The target was an Lrp/AsnC ligand binding domain-containing protein from Micrococcaceae, possibly a single domain of a larger chain. The site ran along a helical stretch, through a short loop and onto a strand, mixing aromatic and aliphatic surface with charged side chains. The binder was an antibody Fv. Every structure and binding effect described here was computed, and none was measured.

Target sequence: MTRLENEVLDNPDRRIPPAALGYGLLSFIELHVDQRYLEEITAKLATIPEVLEAHGLTGNADILVRVAAKDAEQLFRVHGQLLHIDGVNRADSALSMAQLVPYRTTALLRHSLQTSSQ

Starting design: VH: EVQLQQSGPELVRPGASMKISCKASGYTFTSYFMNWVKQSHGKNLEWIGLIMIDAGLASYNQKFKGKATLTVDKSSSTAYMELLSLTSEDSAVYYCARLDYGKYYNYKIDYWGQGTTLTVSS VL: QAVVTQESALTTSPGETVTLTCRSSTGAVGDGMYANWVQEKPDHLFTGLIGGTSNRVPGVPARFSGSLIGDKAALTITGAQTEDEAIYFCALFDVPHFVFGGGTKLTVL

Backbone model:
């Protein structure tokens, strides 16, 4: 159990919170795209340093993008950069008010270990 | 039939605060951004700020930081500008102006409110 | 802070082509800086004409066109009409900040 946990866990020291770099604003941006351009859009998203991650969705939006910025001006610029990408038809921004539950996998790991003893 | 209906003219004393409203109709309010603009004595235009309606996020002309505050009420499709600590230099006509924040940097100021005249008298 | 410069006044005649220009003190228009053109008619009647430097607002007559001339933005009125007599403002957008020019009074005689 302990050896398996150590072998599959990422070193948490390699995660730098965006706020520690001065990126104190967090936004979630929903993209509506032409699916024929998905590969090109993905490549372009990967070139934007403010884009922390992007996920393809099955819902109303096609891609959910997590964006960190230093200030409002940078968020306006990133929003425009996303709309400039060929195949992106619409971008809808929602500013994060608070992180209610932080990203973590330890609760999942503990749950998995408890159910395996049963 | 896009319309931006601003609140009526105001006469206020120095040191007061006031809030100008801009009620939008004929379009999806959250799909656009909103500018606020000052016109002194029917001449020069000064940009005050821009608000991203869906996020509630504003950016300001440095000259107006601490003077103006931009907010929105999405449920009533209304943008607001509050002006603080009024002086005679704040006497002007104020406009809301819609920004189409479009693809490929096609940023268009298209529709304007009718203007709100503010008179600050001692 | 950037200064946006426009001609103070221009005179033209009906049927003539007239070009208004707009320049920034801080850089070339069209390289991360985008022009808007706005018309003011009497009694504070403001109408958007052009945004994104060359994109006409829907419903604006085709005689109005926006372009770049060197480092400047330009508004061209091809076949000016008497109702085009107005003040024309340029607004340069360096995202997310606009800076307005002083306006050009166009007289059509």
């Amino acid at each position: 159990m302990t050896r398996l946990e150590n072998e599959v866990l990422d070193n948490p020291d390699r995660r730098i919170p965006p706020a520690a770099l001065g990126y104190g604003l967090l936004s979630f941006i929903e993209l509506h795209v032409d699916q024929r351009y998905l590969e090109e859009i993905t490549a372009k998203l990967a070139t934007i340093p403010e884009v922390l991650e992007a996920h393809g969705l099955t819902g109303n939006a096609d891609i959910l993008v997590r964006v960190a910025a230093k200030d409002a001006e940078q968020l306006f610029r990133v929003h425009g950069q996303l709309l400039h990408i060929d195949g992106v038809n619409r971008a809808d921004s929602a500013l994060s008010m608070a992180q209610l539950v932080p990203y973590r996998t330890t609760a999942l790991l503990r749950h998995s270990l408890q159910t395996s003893s049963q | 039939e896009v319309q931006l209906q601003q609140s009526g003219p105001e006469l206020v004393r120095p040191g007061a605060s006031m809030k100008i409203s801009c009620k939008a109709s004929g379009y999806t309010f959250t799909s656009y951004f909103m500018n606020w603009v000052k016109q002194s004595h029917g001449k020069n235009l000064e940009w005050i700020g821009l608000i991203m309606i869906d996020a509630g996020l504003a950016s300001y002309n440095q000259k107006f930081k601490g003077k103006a505050t931009l907010t929105v009420d999405k449920s009533s499709s209304t943008a607001y500008m509050e002006l603080l600590s009024l002086t005679s230099e704040d006497s002007a006509v104020y406009y809301c102006a819609r920004l189409d924040y479009g693809k490929y940097y096609n940023y268009k100021i298209d529709y304007w409110g009718q203007g709100t005249t503010l008179t600050v008298s001692s | 802070q950037a200064v946006v410069t426009q001609e103070s006044a221009l005179t033209t005649s009906p049927g003539e082509t007239v070009t208004l220009t707009c320049r920034s003190s801080t850089g070339a228009v069209g390289d991360g800086m985008y022009a808007n053109w706005v018309q003011e008619k009497p009694d504070h009647l403001f109408t958007g004409l052009i945004g994104g430097t060359s994109n006409r607002v829907p419903g604006v007559p085709a005689r109005f066109s926006g372009s770049l001339i060197g480092d400047k933005a330009a508004l061209t009125i091809t076949g000016a009409q008497t109702e085009d007599e107005a003040i024309y403002f340029c607004a340069l957008f360096d995202v997310p900040h606009f800076v307005f020019g002083g306006g050009t009074k166009l007289t059509v005689l």

Binder residues carry H: or L: for the heavy or light chain, numbered sequentially along each rather than by an antibody scheme. Residues without a prefix are the target's. The starting design, which was the first running best, covered the helical face from Ala72 to His84 and reached past the loop at Asp86 to the strand at Asn89 and Ser93.

## Design 1: H:Tyr101 and H:Lys103

Two swaps were made in CDR-H3, H:Tyr101 to Leu and H:Lys103 to Ile. The tyrosine lay against Phe76, His79 and Gly80 and hydrogen-bonded to the Phe76 backbone. The lysine touched Val88 and Asn89, bonding to the backbone of the first and also to the second.

The result was a large predicted loss, and the model could not place the variant reliably. Neither aliphatic side chain can form a hydrogen bond, a plausible cause, though the two swaps could not be separated.

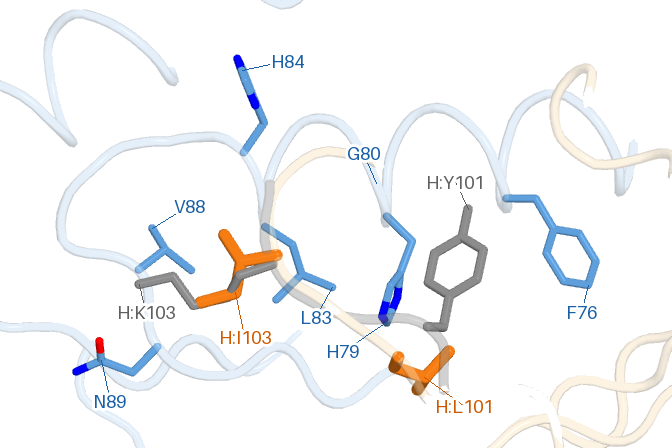
H:Tyr101 to Leu and H:Lys103 to Ile, laid onto the earlier pose near Phe76, His79, Val88 and Asn89, with old side chains gray, new ones orange and target residues blue. Only one of the repeated predictions is pictured each time, with dashes for its possible hydrogen bonds; the text follows the consensus of the predictions, so the two can differ.

## Design 2: L:Pro96

In CDR-L3, the swap was L:Pro96 to Glu. The proline rested against Glu73 and Phe76.

This design was far less likely to bind, by the model, and had no dependable pose. Glutamate would put a negative charge beside Glu73 and remove the ring that restrains the loop's backbone, and either could have been costly.

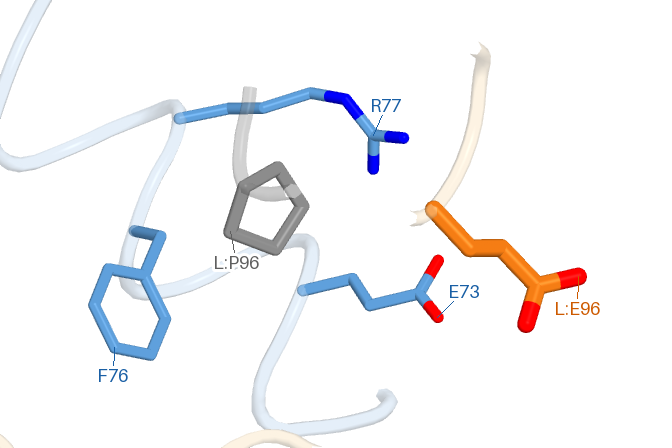
L:Pro96 to Glu, overlaid on the earlier pose with Glu73, Phe76 and Arg77.

## Design 3: H:Phe33

H:Phe33 to Ile changed a CDR-H1 residue whose ring met both Phe76 and His79.

The variant was expected to be a much weaker binder, and its position on the target was uncertain. Isoleucine is also hydrophobic, so the inference was that this spot needed the reach and flat face of a ring between its aromatic partners.

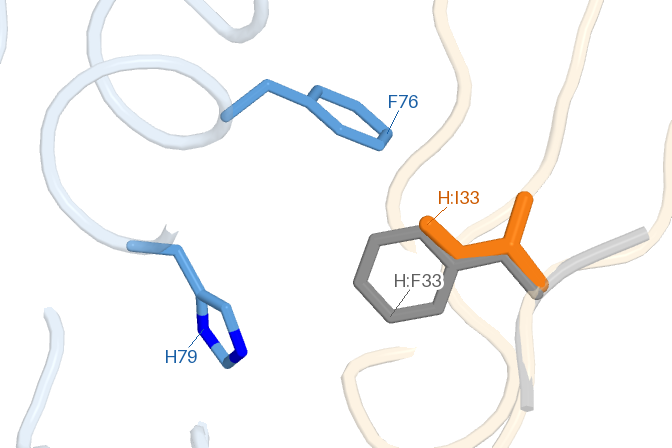
H:Phe33 to Ile, superposed on the earlier pose beside Phe76 and His79.

## Design 4: H:Leu50 and H:Ser59

This design paired H:Leu50 to Gly with H:Ser59 to Thr. Both CDR-H2 residues had been in contact with Phe76.

A predicted loss followed, with no trustworthy binding geometry. Glycine may have left a hollow beside the phenyl ring, or threonine's extra methyl may have crowded it.

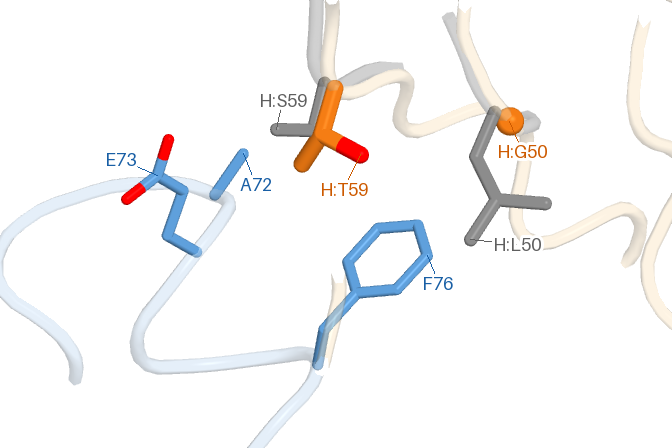
H:Leu50 to Gly and H:Ser59 to Thr, shown with Ala72, Glu73 and Phe76.

## Design 5: H:Met52 and H:Asp54

Also in CDR-H2, H:Met52 to Tyr came with H:Asp54 to Gln. The methionine leaned on Phe76 and His79. The aspartate touched Ser93 and hydrogen-bonded to its backbone, while sitting near the like charge of Asp92.

By the model, the pair made binding much less likely, and no settled pose emerged. Any relief from removing the charge was evidently not enough. A rigid tyrosine may not have fitted where flexible methionine did, or the longer glutamine may have missed the backbone bond.

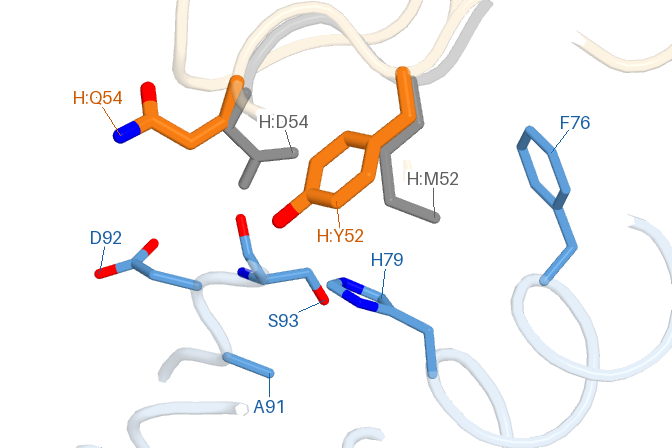
H:Met52 to Tyr and H:Asp54 to Gln, laid onto the earlier pose near Phe76, His79, Asp92 and Ser93.

## Design 6: H:Leu50 and L:Val57

Here the swaps were H:Leu50 to Val and L:Val57 to Ile. The leucine bordered Phe76, while the CDR-L2 valine had no consistent contact with the target.

The design was expected to be a stronger binder and became the running best. H:Val50 still met Phe76, and L:Ile57 stayed off the target. CDR-H3 adjusted around His84, which gained a hydrogen bond from the H:Gly102 backbone and a contact with H:Tyr107 but lost its packing with H:Tyr104. H:Lys103 also came away from Val88. Unlike glycine, valine presumably kept enough hydrophobic surface beside Phe76, though the gain could not be assigned to either swap.

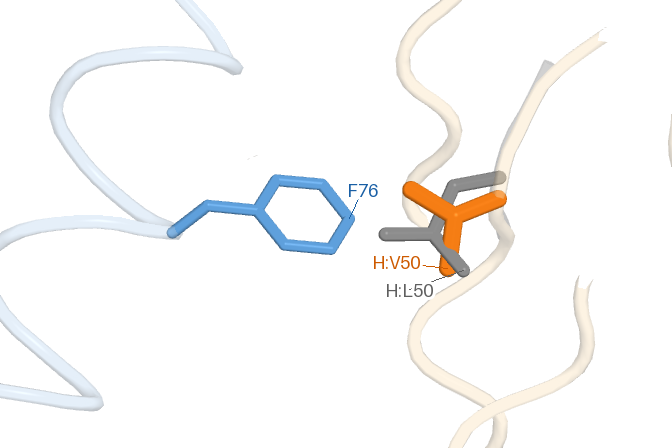
H:Leu50 to Val, next to Phe76.

## Design 7: H:Thr30

H:Thr30 to Arg altered a CDR-H1 position that made no lasting contact with the target.

It brought a predicted gain, and the arginine was carried forward in the new running best. It found no regular partner either, and the only other change was that H:Asp54 no longer lay against Ser93. The contacts did not explain the improvement.

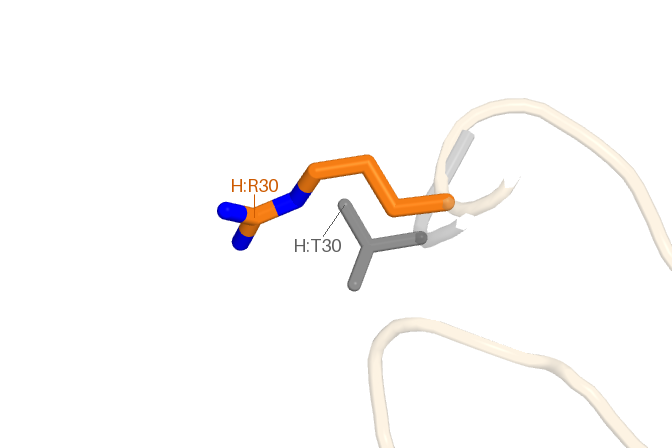
H:Thr30 to Arg, with no target residue near enough to draw.

## Design 8: H:Gly102

The swap H:Gly102 to Lys added a side chain to a CDR-H3 residue whose backbone hydrogen-bonded to His84.

The predicted loss was large, and the model failed to dock the variant with confidence. The loop may have needed a backbone conformation that glycine adopts easily, or there may have been no room for lysine against the helix.

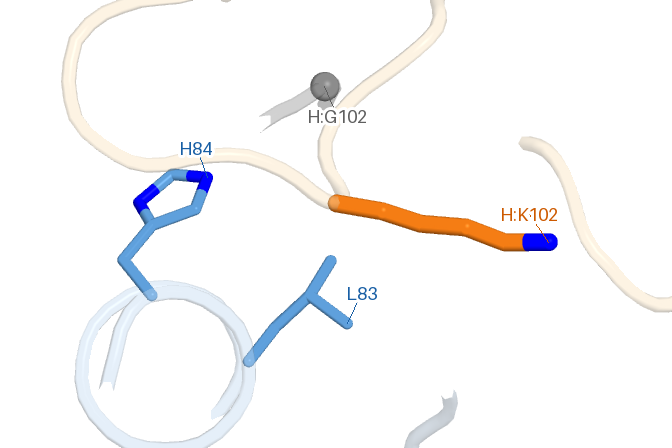
H:Gly102 to Lys, overlaid on the earlier pose with Leu83 and His84.

## Design 9: H:Leu57 and H:Ala58

Neighbors in CDR-H2 changed together, H:Leu57 to Val and H:Ala58 to Ile. The leucine sat in a hydrophobic patch formed by Ala72, Leu75, Phe76 and Leu95, and the alanine only grazed Ala72 and Phe76.

The variant was about as likely to bind as the running best, by the model, and was not kept. Valine reached the same patch and isoleucine remained marginal, which suggested some latitude in aliphatic size. In CDR-H3, H:Tyr101 traded Leu83 for Phe76, H:Lys103 picked up Leu83 and its backbone, and H:Gly102 lost its bond to His84.

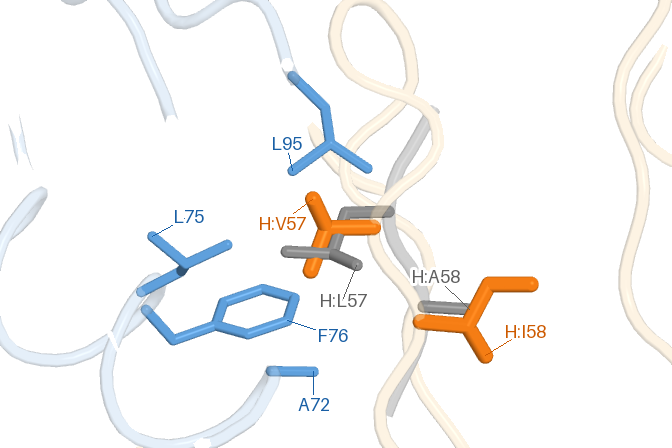
H:Leu57 to Val and H:Ala58 to Ile, with Ala72, Leu75, Phe76 and Leu95.

## Design 10: H:Gly56

H:Gly56 to Ala put a methyl group on a CDR-H2 residue with no persistent target contact.

Predicted binding was essentially unchanged, so the running best stood. Alanine did not engage the target either, and the loop apparently accommodated it without benefit.

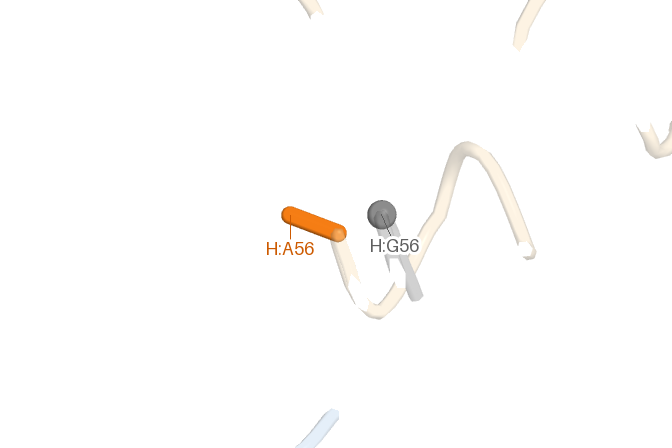
H:Gly56 to Ala, with no target residue within drawing range.

## Design 11: H:Ser31

In CDR-H1, the swap was H:Ser31 to Val. The serine had no stable partner on the target.

There was neither a clear predicted gain nor a loss, and the serine stayed. Valine just brushed Arg90, probably too lightly to matter.

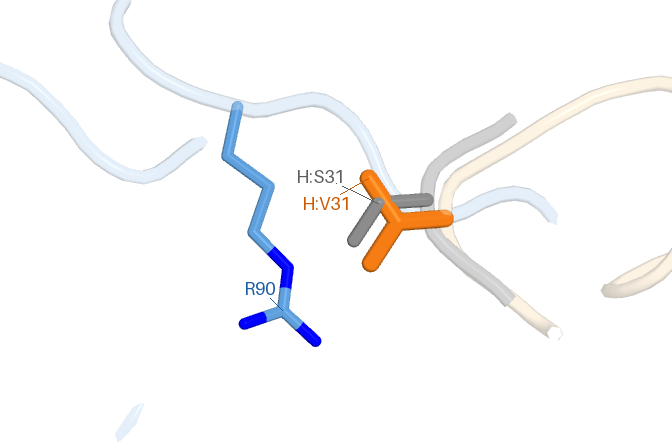
H:Ser31 to Val, near Arg90.

## Design 12: H:Tyr105 and L:Met33

This design combined H:Tyr105 to Gly with L:Met33 to Arg. The CDR-H3 tyrosine lay against His84, and the CDR-L1 methionine had no regular contact with the target.

The model made this design more likely to bind, and it took over as the running best. H:Gly105 hardly reached His84, and L:Arg33 made no firm contact. The larger changes were elsewhere. H:Tyr101 gave up Gly80 and its bond to the Phe76 backbone, and hydrogen-bonded instead to Arg90 and the Ala91 backbone. The H:Ser31 backbone also bonded to Arg90, while H:Gly102 let go of His84. Removing a bulky ring may have let CDR-H3 settle toward the strand, but a contribution from the arginine could not be excluded.

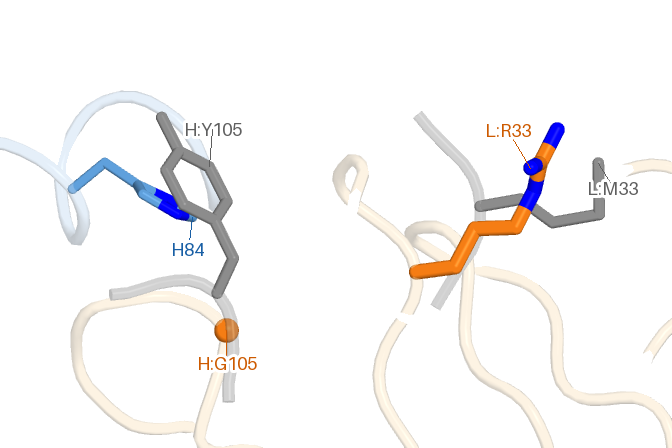
H:Tyr105 to Gly and L:Met33 to Arg, shown with His84.

## Design 13: H:Tyr104 and L:Val95

H:Tyr104 to His was made alongside L:Val95 to Gly. The tyrosine touched His84, hydrogen-bonded to Asp86 and shared a backbone-to-backbone bond with Leu83. The CDR-L3 valine nestled against Phe76 and Arg77, with its backbone bonded to Arg77.

A much weaker binder was expected from this pair. Histidine kept the Leu83 bond and touched Asp86, but lost the Asp86 hydrogen bond and the His84 contact. L:Gly95 disengaged, and the neighboring L:Asp94 lost its salt bridge to Arg77. A new bond from H:Tyr101 to Asp92 did not compensate. The hold on both ends of the helix seemed to loosen, so either swap could have been responsible.

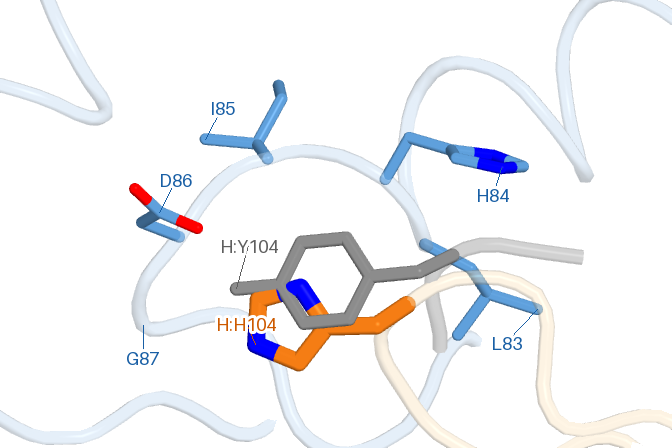
H:Tyr104 to His, with Leu83, His84 and Asp86.

## Design 14: H:Ala55 and H:Tyr101

The swaps were H:Ala55 to Thr in CDR-H2 and H:Tyr101 to His in CDR-H3. The alanine touched Ser93. The tyrosine lay along His79, Leu83 and Arg90, hydrogen-bonding to Arg90 and the Ala91 backbone.

Together they gave a large predicted loss. Threonine spread onto Ala94 and Leu95 as well as Ser93, and H:Ser59 gained a bond to Glu73. Histidine kept His79 and Leu83 but no longer reached Arg90 or Ala91. Also gone were the H:Ser31 bond to Arg90, the H:Leu57 contact with Leu75 and the H:Tyr104 contact with His84. Like leucine earlier, histidine lacked tyrosine's long reach to a hydroxyl, a likely cause, although neither replacement was tried alone.

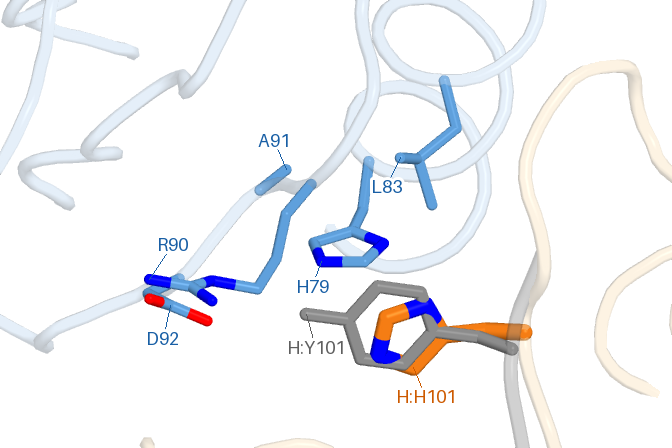
H:Tyr101 to His, with His79, Leu83, Arg90 and Ala91.

## What the predictions favored

The best overall was design 12, which carried H:Thr30 to Arg, H:Leu50 to Val, H:Tyr105 to Gly, L:Met33 to Arg and L:Val57 to Ile. It was far more likely to bind than the start, by the model, and its interface was predicted with confidence.

Final design: VH: EVQLQQSGPELVRPGASMKISCKASGYTFRSYFMNWVKQSHGKNLEWIGVIMIDAGLASYNQKFKGKATLTVDKSSSTAYMELLSLTSEDSAVYYCARLDYGKYGNYKIDYWGQGTTLTVSS VL: QAVVTQESALTTSPGETVTLTCRSSTGAVGDGRYANWVQEKPDHLFTGLIGGTSNRIPGVPARFSGSLIGDKAALTITGAQTEDEAIYFCALFDVPHFVFGGGTKLTVL

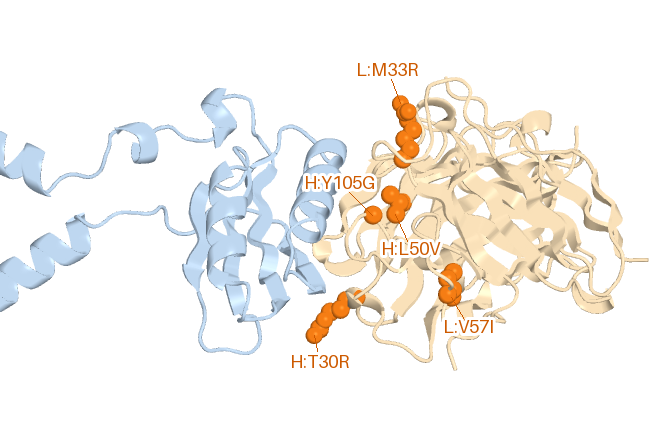
The whole final complex, with the target pale blue, the binder pale orange and side chains that differ from the start as orange spheres.

The predictions favored a close, largely hydrophobic enclosure of Phe76 and His79: an aromatic ring at H:33, flexible methionine at H:52, a modest aliphatic side chain at H:50, serine at H:59, and valine and proline at L:95 and L:96. Leucine or valine at H:57 covered the adjacent Ala72 and Leu75.

Around that core they favored polar groups with the reach to find partners. H:Tyr101 bonded to Arg90 and Ala91, H:Lys103 to Asn89, H:Tyr104 to Asp86 and L:Tyr34 to His84, while L:Asp94 paired with Arg77. Glycine suited H:102 and, together with L:Arg33, H:105.

The single swaps that argued most clearly against a change were an acid at L:96 beside Glu73, loss of the ring at H:33 and a long side chain at H:102. On the weaker evidence of paired swaps, the predictions also disfavored shortening the tyrosines at H:101 and H:104, adding bulk at H:52, or stripping H:50 or L:95 to glycine.